An asparagine flanked by leucines and phenylalanines marks this site, on the last helix of an NADPH-dependent FMN reductase-like domain-containing protein. The binder is a nanobody, numbered sequentially along its chain.

Target: MKKAVIIQGSSRTIGDTSLIVNYLANKCEIDVIDLNTKTIGQYDYEYRNADDDFIPTMTEIIANYDTIIFATPVYWYAMSGIMKDFFDRISDLLRTKKDLGRQLRGKNMAMISISNADDLVTGFNMPFVETAKYLGMTYLGDIHSWVENDTIPENVKTKIDNFANLLFLQK

Starting nanobody: QVQLQESGGGLVQAGGSLRLSCAASGSISSNYLVGWYRQAPGKQRELVAVIKNGRTGYADSVKGRFTISRDNAKNTVYLQMDSLRPEDTAVYYCNAVNISDFFESYWGQGTQVTVSS

Predicted structure:
Amino acid sequence: MKKAVIIQGSSRTIGDTSLIVNYLANKCEIDVIDLNTKTIGQYDYEYRNADDDFIPTMTEIIANYDTIIFATPVYWYAMSGIMKDFFDRISDLLRTKKDLGRQLRGKNMAMISISNADDLVTGFNMPFVETAKYLGMTYLGDIHSWVENDTIPENVKTKIDNFANLLFLQK
Amino acid sequence: QVQLQESGGGLVQAGGSLRLSCAASGSISSNYLVGWYRQAPGKQRELVAVIKNGRTGYADSVKGRFTISRDNAKNTVYLQMDSLRPEDTAVYYCNAVNISDFFESYWGQGTQVTVSS
């Protein structure tokens, strides 16, 4: 089904991020791609990592989904290192893989951040908003979510449920 | 604060049409995602349609039959329901969510739609 995919960017496959991701994914029947299962290296000015998992992963995303939802823990007020490596590799789509990169135009982006509290970080969403704008994508919106004692609080579930309705918007 | 009041429900024969209205007491700015939900007896409430800034979305069960729209001058969101079926029978609720704060969510009291065969 060609609708939406969550890109899970946690250093652990199982944890608070996956708990939130699984809740959202099951609510909306959304596919999950876990970056922790991929070998994606840092951006390289000489493209020595061109044969790693980045291009195959982006090819799959672009071919199968209209909406890309980034799910990342908050580490030091920013996206995770694994998500940042993924984002830095978008430069490949502007340099050596321009035809693939152009296919992001018109697609949707959204983001969900995960931590252990309601600790809103002003400006956390800026890299996602500006990246969507630069790539010609529509930024649907974002939310901050959290897990307490391996459980998603009821008010956080309500927040995610409301956010899921935003993902229904199409143009 | 936003208060929502639905109207336009009623009894209609299959194949018929109804237009539901959701009138807001406060301004529904561009920051609001407005939606229609429905709840049939014995079932969970389900999303029907959403609108924000001219962008719309529909549940598969109603796509092509229902149209959501917004009249900013009247501060009202409409759900035009065409080609109604008995399975569309439900209480229909309007919902508005401030996307700047996804905790800020407002619900109407609902309007009954009954589609007879």

All structures and outcomes here are computed predictions, not laboratory measurements. Each round alters the incumbent, the best design so far.

## Round 1

Problem: What follows from Tyr58Trp in the nanobody's CDR2 and Phe103Glu in its CDR3?

Solution: The calculation strongly favors the pair, and both carry forward. Tyr58 only grazes target Phe168, whereas tryptophan rests against target Gln170. Glu103 gives up the ring's contact with target Trp146 but hydrogen-bonds to target Asn155 and stays beside Lys159, whose positive charge plausibly suits an acid.

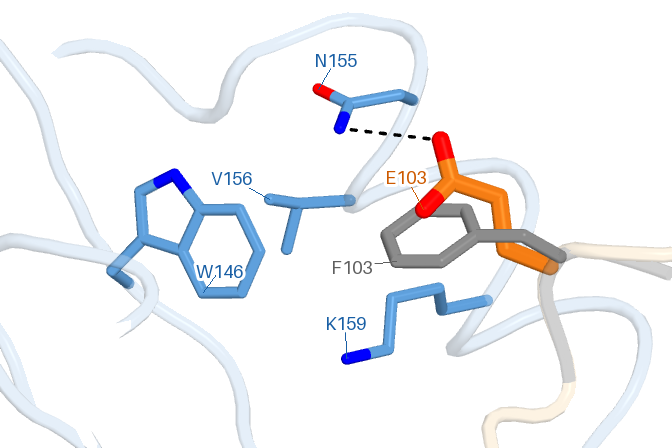
Phe103Glu, old side chain gray and new orange, with target Trp146, Asn155 and Lys159 in blue. Dashes in these pictures mark polar contacts in a single prediction; the discussion ignores those that don't recur across predictions.

## Round 2

Problem: How do Arg55Lys and Gly57Ser, both in CDR2, fare?

Solution: They underperform in silico. Position 55 moves from target Lys171 to Leu169, which the serine also meets. Binder Leu47 and Val50 both lose target Phe168, and that lost hydrophobic contact may outweigh the gains.

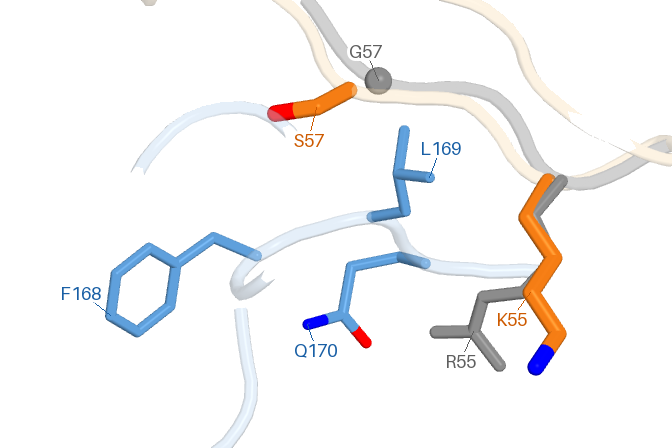
Arg55Lys and Gly57Ser near target Phe168 and Leu169, the old binder overlaid on the new pose.

## Round 3

Problem: What if Gly57Ser comes with neighboring Thr56Gly?

Solution: The calculation strongly disfavors this. Ser57 hydrogen-bonds to the backbone of target Phe168, but position 56 loses its backbone bonds to target Gln170 and Lys171. Glycine's flexibility may loosen that pairing.

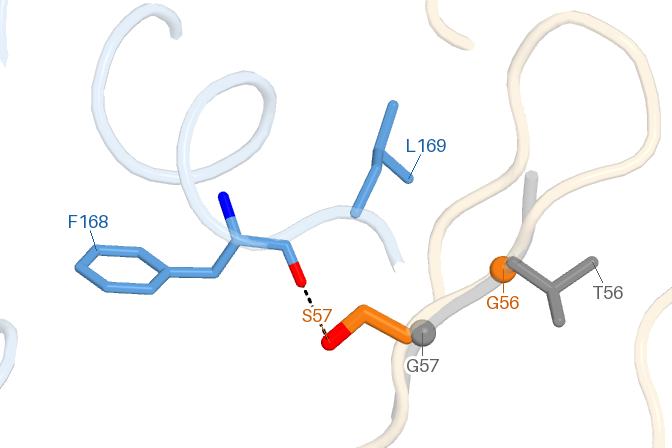
Thr56Gly and Gly57Ser beside target Phe168 and Leu169, the old binder overlaid on the new pose.

## Round 4

Problem: What comes of Lys52Tyr in CDR2 with Phe102Thr in CDR3?

Solution: The variant underperforms in silico. Tyrosine keeps lysine's contacts with target Leu166 and Leu169. Thr102 hydrogen-bonds to the backbone of target Lys159, probably poor compensation for the ring's contacts with hydrophobic target Ile143, Phe163 and Leu166.

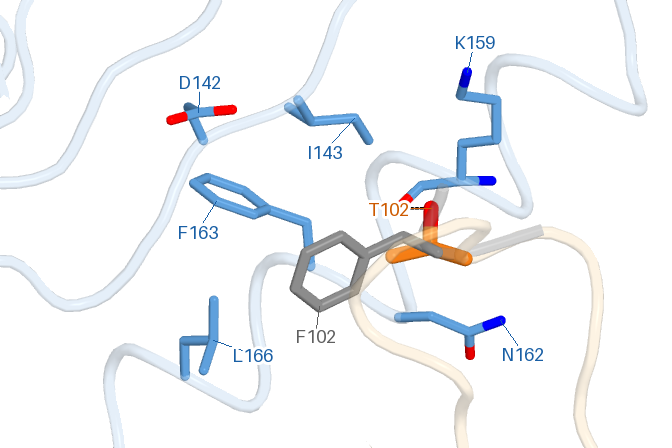
Phe102Thr among target Ile143, Lys159, Phe163 and Leu166.

## Round 5

Problem: How does CDR3 respond to Phe102Val and Glu103Asp?

Solution: The design falls far behind in silico. Valine leaves the hydrophobic patch and merely brushes target Lys159. Aspartate keeps glutamate's charge but finds no stable partner in place of target Asn155 and Lys159. Both may lack reach in this pose.

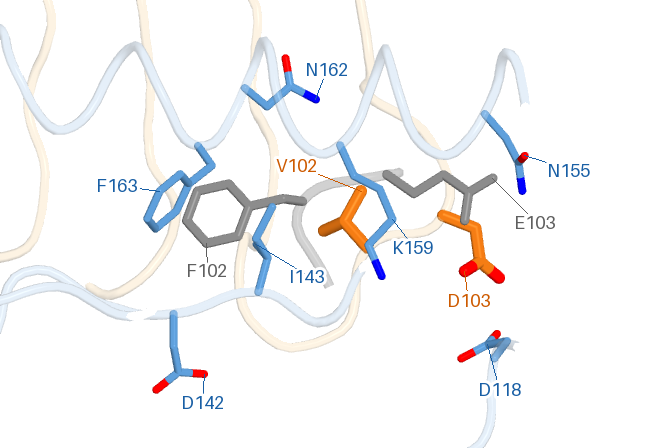
Phe102Val and Glu103Asp with target Ile143, Asn155, Lys159 and Phe163.

## Round 6

Problem: Where do Arg55Lys and Gly57Asn in CDR2 leave the design?

Solution: It is disfavored by the calculation. Lys55 again trades target Lys171 for Leu169. Asn57 lies against target Phe168 and Leu169 while binder Val50 loses both, perhaps a poor exchange of nonpolar cover for polar.

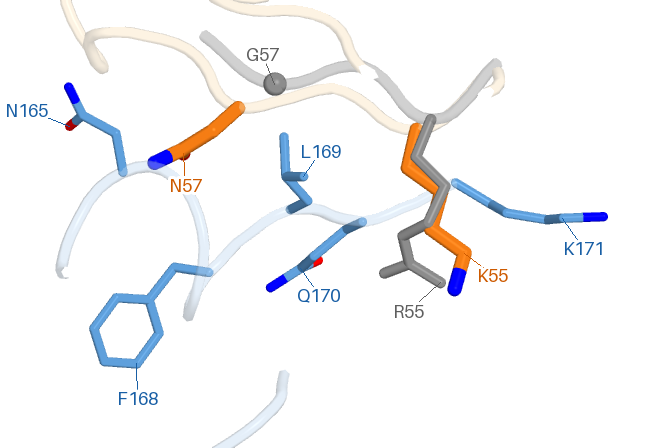
Arg55Lys and Gly57Asn near target Phe168, Leu169 and Lys171, the old binder overlaid on the new pose.

## Round 7

Problem: What do Leu33Val in CDR1 and Trp58Met in CDR2 do?

Solution: They outperform in silico and join the incumbent. Valine retains target Asn165 and Leu166, while position 58 now meets target Gln170 through a backbone hydrogen bond. Binder Tyr37 and Val50 settle against target Asn165, and binder Asn95 hydrogen-bonds to it. The smaller valine may let these neighbors close in.

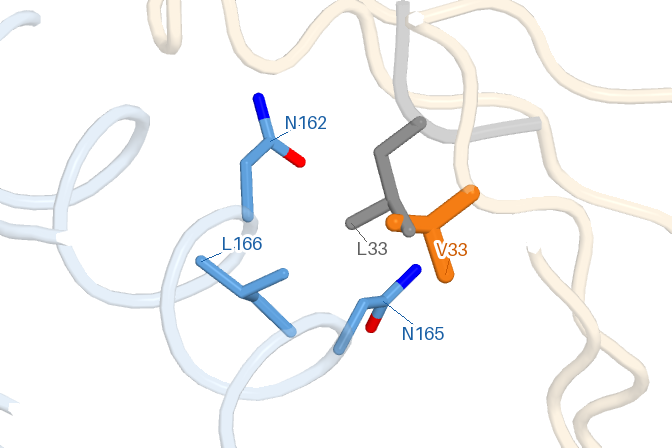
Leu33Val beside target Asn162, Asn165 and Leu166.

## Round 8

Problem: How does Thr56Ile in CDR2 fare alongside Phe102Ser and Ser105Ala in CDR3?

Solution: The calculation favors the trio, which is kept. Ile56 preserves the backbone pairing with target Gln170. Ser102 retains only target Phe163 and Leu166, and Ala105 touches target Asn162 without serine's hydrogen bond. The pose shifts, adding hydrogen bonds from binder Val33's backbone to target Asn165 and from binder Tyr37 to target Asp161's backbone. This reseating may offset the missing ring.

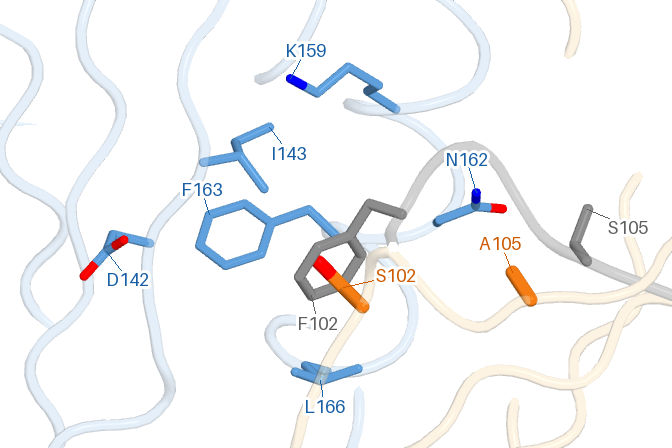
Phe102Ser and Ser105Ala with target Asn162, Phe163 and Leu166.

## Round 9

Problem: What happens with Gly57Tyr in CDR2 and Asn95Gln in CDR3?

Solution: They underperform greatly in silico. No reliable pose emerges, so explanations are tentative. Tyrosine may crowd the spot where glycine skims target Phe168, and the longer glutamine may spoil the hydrogen bond to target Asn165.

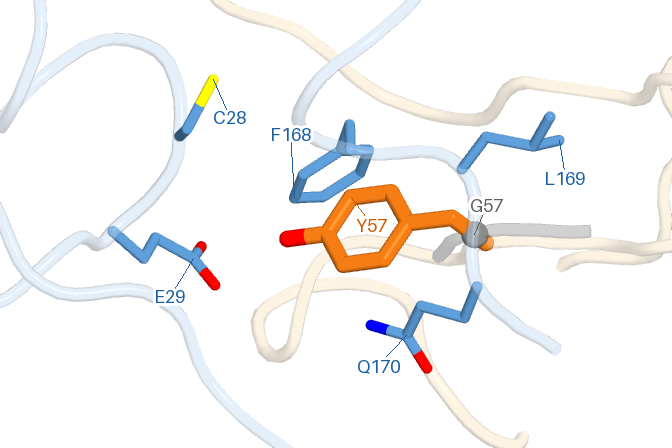
Gly57Tyr placed on the earlier pose, near target Glu29, Phe168 and Gln170.

## Round 10

Problem: How does CDR2 take Ile56Phe and Gly57Leu?

Solution: The pair is heavily disfavored by the calculation, and its placement is uncertain. Two enlarged neighbors might disrupt the incumbent's backbone pairing between binder Ile56 and target Gln170.

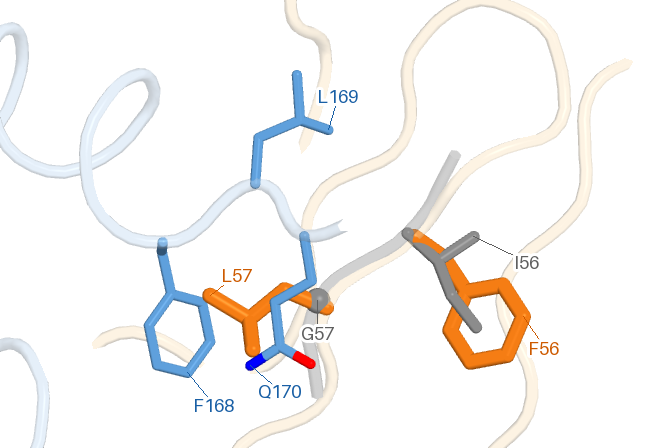
Ile56Phe and Gly57Leu placed on the earlier pose, beside target Phe168, Leu169 and Gln170.

## Round 11

Problem: What results from Val33Tyr in CDR1 and Val50Asn in CDR2?

Solution: The design underperforms by a wide margin in silico, with no dependable pose. Both valines sit against target Asn165 and Leu169, and Val50 also meets target Phe168. Bulk at one position and polarity at the other may suit this surface poorly.

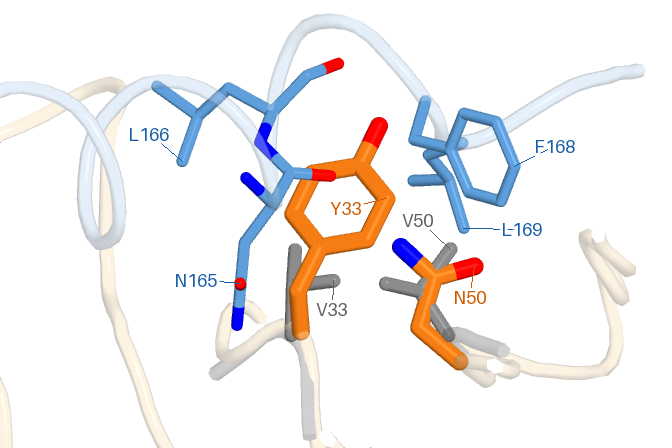
Val33Tyr and Val50Asn placed on the earlier pose, with target Asn165, Phe168 and Leu169.

## Round 12

Problem: What about Ile51Glu and Lys52Ile in CDR2, plus Ser102Leu in CDR3?

Solution: The calculation strongly disfavors them and cannot place the binder reliably. In the incumbent, Lys52 meets target Leu169 and Ser102 meets target Phe163 and Leu166. Ile51 hardly reaches the target, so a charge there might instead disturb the nanobody's own fold.

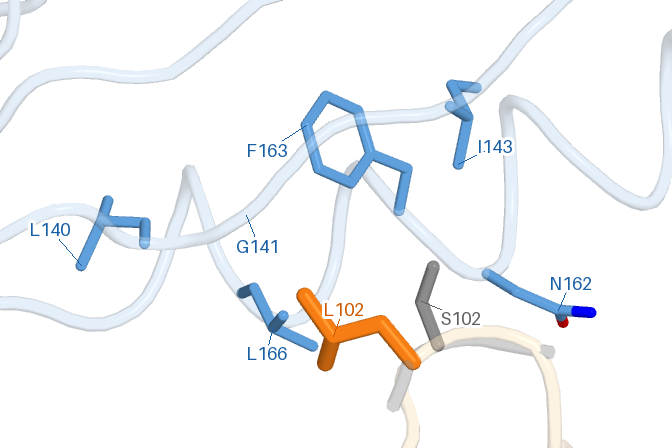
Ser102Leu placed on the earlier pose, among target Ile143, Phe163 and Leu166.

## Round 13

Problem: And if Ser102Leu is paired with Lys52Phe in CDR2?

Solution: This underperforms sharply in silico. Phe52 keeps target Leu169, and Leu102 gains target Ile143 while losing Leu166. Elsewhere, binder Tyr37 releases target Asp161 and binder Val33 releases target Leu169. Those losses may explain more than the local contacts do.

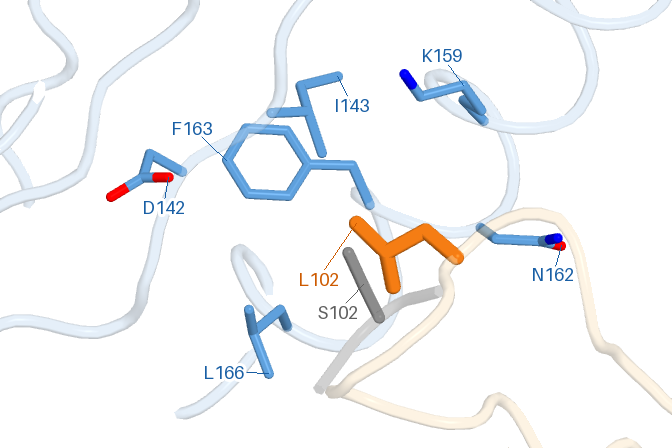
Ser102Leu with target Ile143, Asn162 and Phe163.

## Round 14

Problem: How do Val33Ile in CDR1 and Ile99Thr and Glu103Tyr in CDR3 fare?

Solution: They are strongly disfavored by the calculation. Ile33 and Thr99 both lean on target Leu166. Tyr103 reaches the hydrophobic patch in a shifted pose, sacrificing glutamate's salt bridge to target Lys159. The framework also loses target Asp161 and Tyr23, suggesting that the new contacts come at the expense of the overall fit.

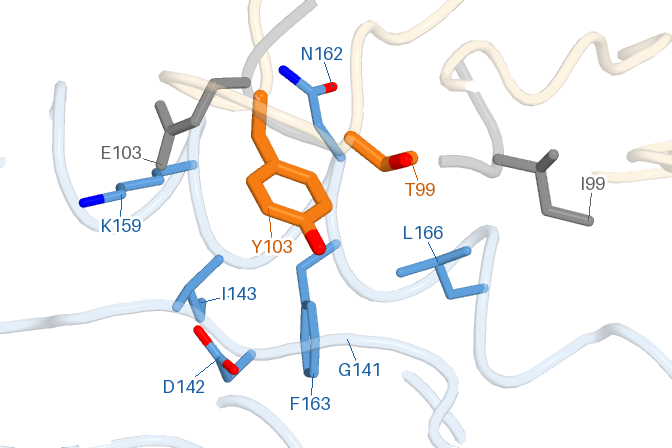
Glu103Tyr and Ile99Thr with target Ile143, Lys159, Phe163 and Leu166.

## Round 15

Problem: What is the effect of Ser102Glu and Ala105Thr in CDR3?

Solution: The variant trails far behind in silico, with its pose unresolved. Glutamate would bring charge beside hydrophobic target Phe163 and Leu166, and branched threonine may fit less easily than alanine against target Asn162.

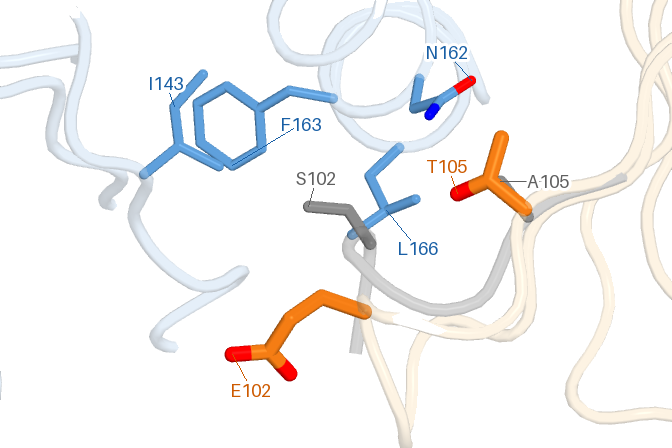
Ser102Glu and Ala105Thr placed on the earlier pose, near target Asn162, Phe163 and Leu166.

## Round 16

Problem: Where do Asn98Thr and Glu103Phe, both in CDR3, lead?

Solution: The calculation heavily disfavors them and yields no trustworthy pose. Asn98 scarcely meets target Leu166, so the likelier cost is removing Glu103's salt bridge to target Lys159, though neither change is tested alone.

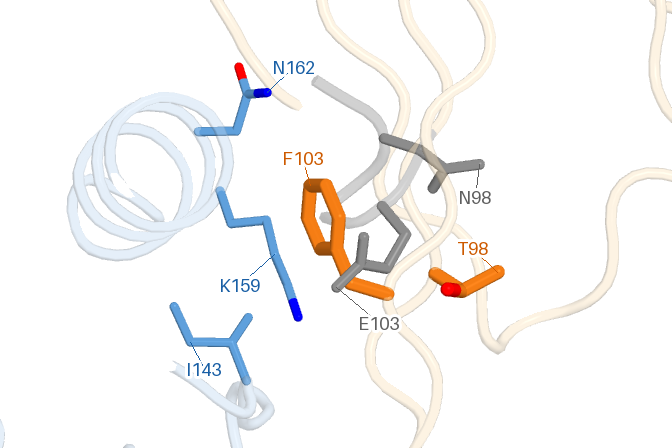
Glu103Phe and Asn98Thr with target Ile143, Lys159 and Asn162.

## Round 17

Problem: What do Gly57Ser in CDR2 and Ser102Phe in CDR3 do together?

Solution: They outperform the incumbent in silico, and both are kept. Phe102 extends beyond serine's contacts to target Gly141, Asp142 and Ile143. Ser57 hydrogen-bonds to the backbone of target Phe168 and touches Leu169, although binder Ile56 loses its pairing with target Gln170. Gly57Ser also appears in losing rounds, so either its value depends on context or the ring carries this pair.

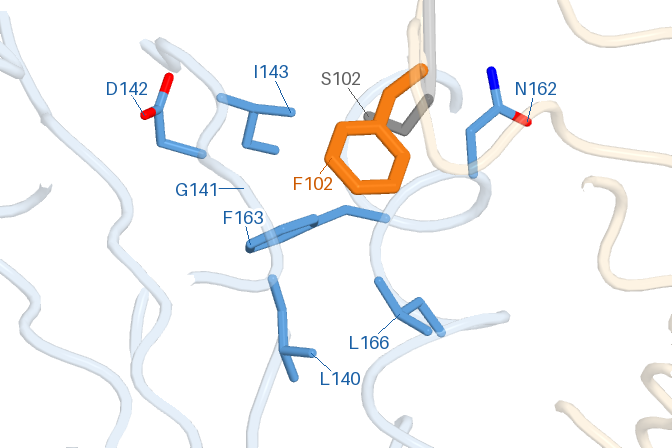
Ser102Phe among target Gly141, Asp142, Ile143, Phe163 and Leu166.

## Round 18

Problem: How do Gly35Pro in CDR1 and Phe102Met in CDR3 fare?

Solution: They underperform severely in silico, leaving no credible pose. Proline may distort the backbone where glycine lies near target Asn165, and flexible methionine may cover the hydrophobic patch less well than a ring.

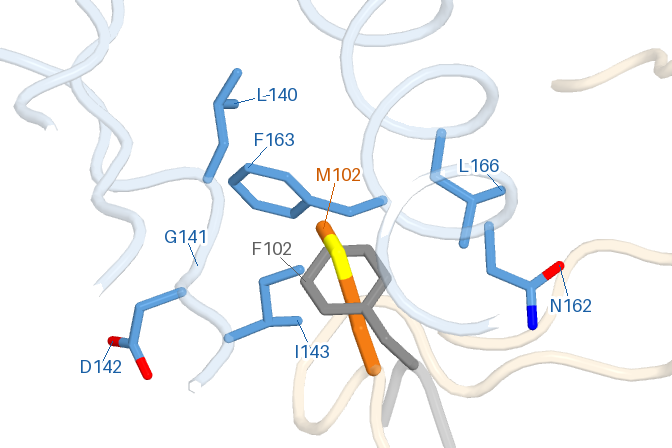
Phe102Met with target Ile143, Phe163 and Leu166.

## The resulting design

The best design comes from round 17 and far outperforms the start in silico. It carries Leu33Val, Thr56Ile, Gly57Ser, Tyr58Met, Phe103Glu and Ser105Ala, with Phe102 restored.

Final nanobody: QVQLQESGGGLVQAGGSLRLSCAASGSISSNYVVGWYRQAPGKQRELVAVIKNGRISMADSVKGRFTISRDNAKNTVYLQMDSLRPEDTAVYYCNAVNISDFEEAYWGQGTQVTVSS

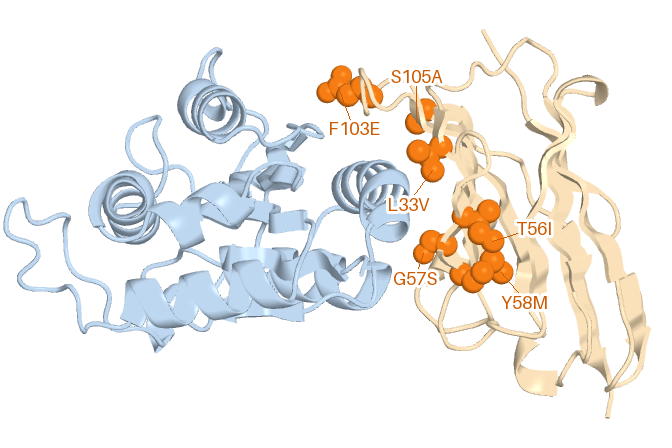
The final complex, target pale blue and binder pale orange, with side chains that differ from the start as orange spheres.

## What the target wants

The predictions favor surrounding target Asn165 with compact valines at binder positions 33, 50 and 97 and hydrogen-bonding partners at Tyr37 and Asn95. The framework shares the load: its Tyr37 and Arg45 engage target Asp161, and its Leu47 joins Val50 over target Phe168.

In CDR3, they favor phenylalanine at 102 against target Ile143, Phe163 and Leu166, although serine is tolerated in a shifted pose, and a small residue at 105. Glutamate at 103 features in every improvement, though it has no clear contact in the final complex. In CDR2, Arg55, a small Ser57 and the backbone of Met58 supply hydrogen bonds to the end of the target's chain.

The predictions disfavor designs with bulk at binder positions 33 or 57, polarity at 50, charge at 51 or 102, glycine at 56, proline at 35 or a replacement for Glu103. Because changes always come in groups, each single-position preference remains an inference.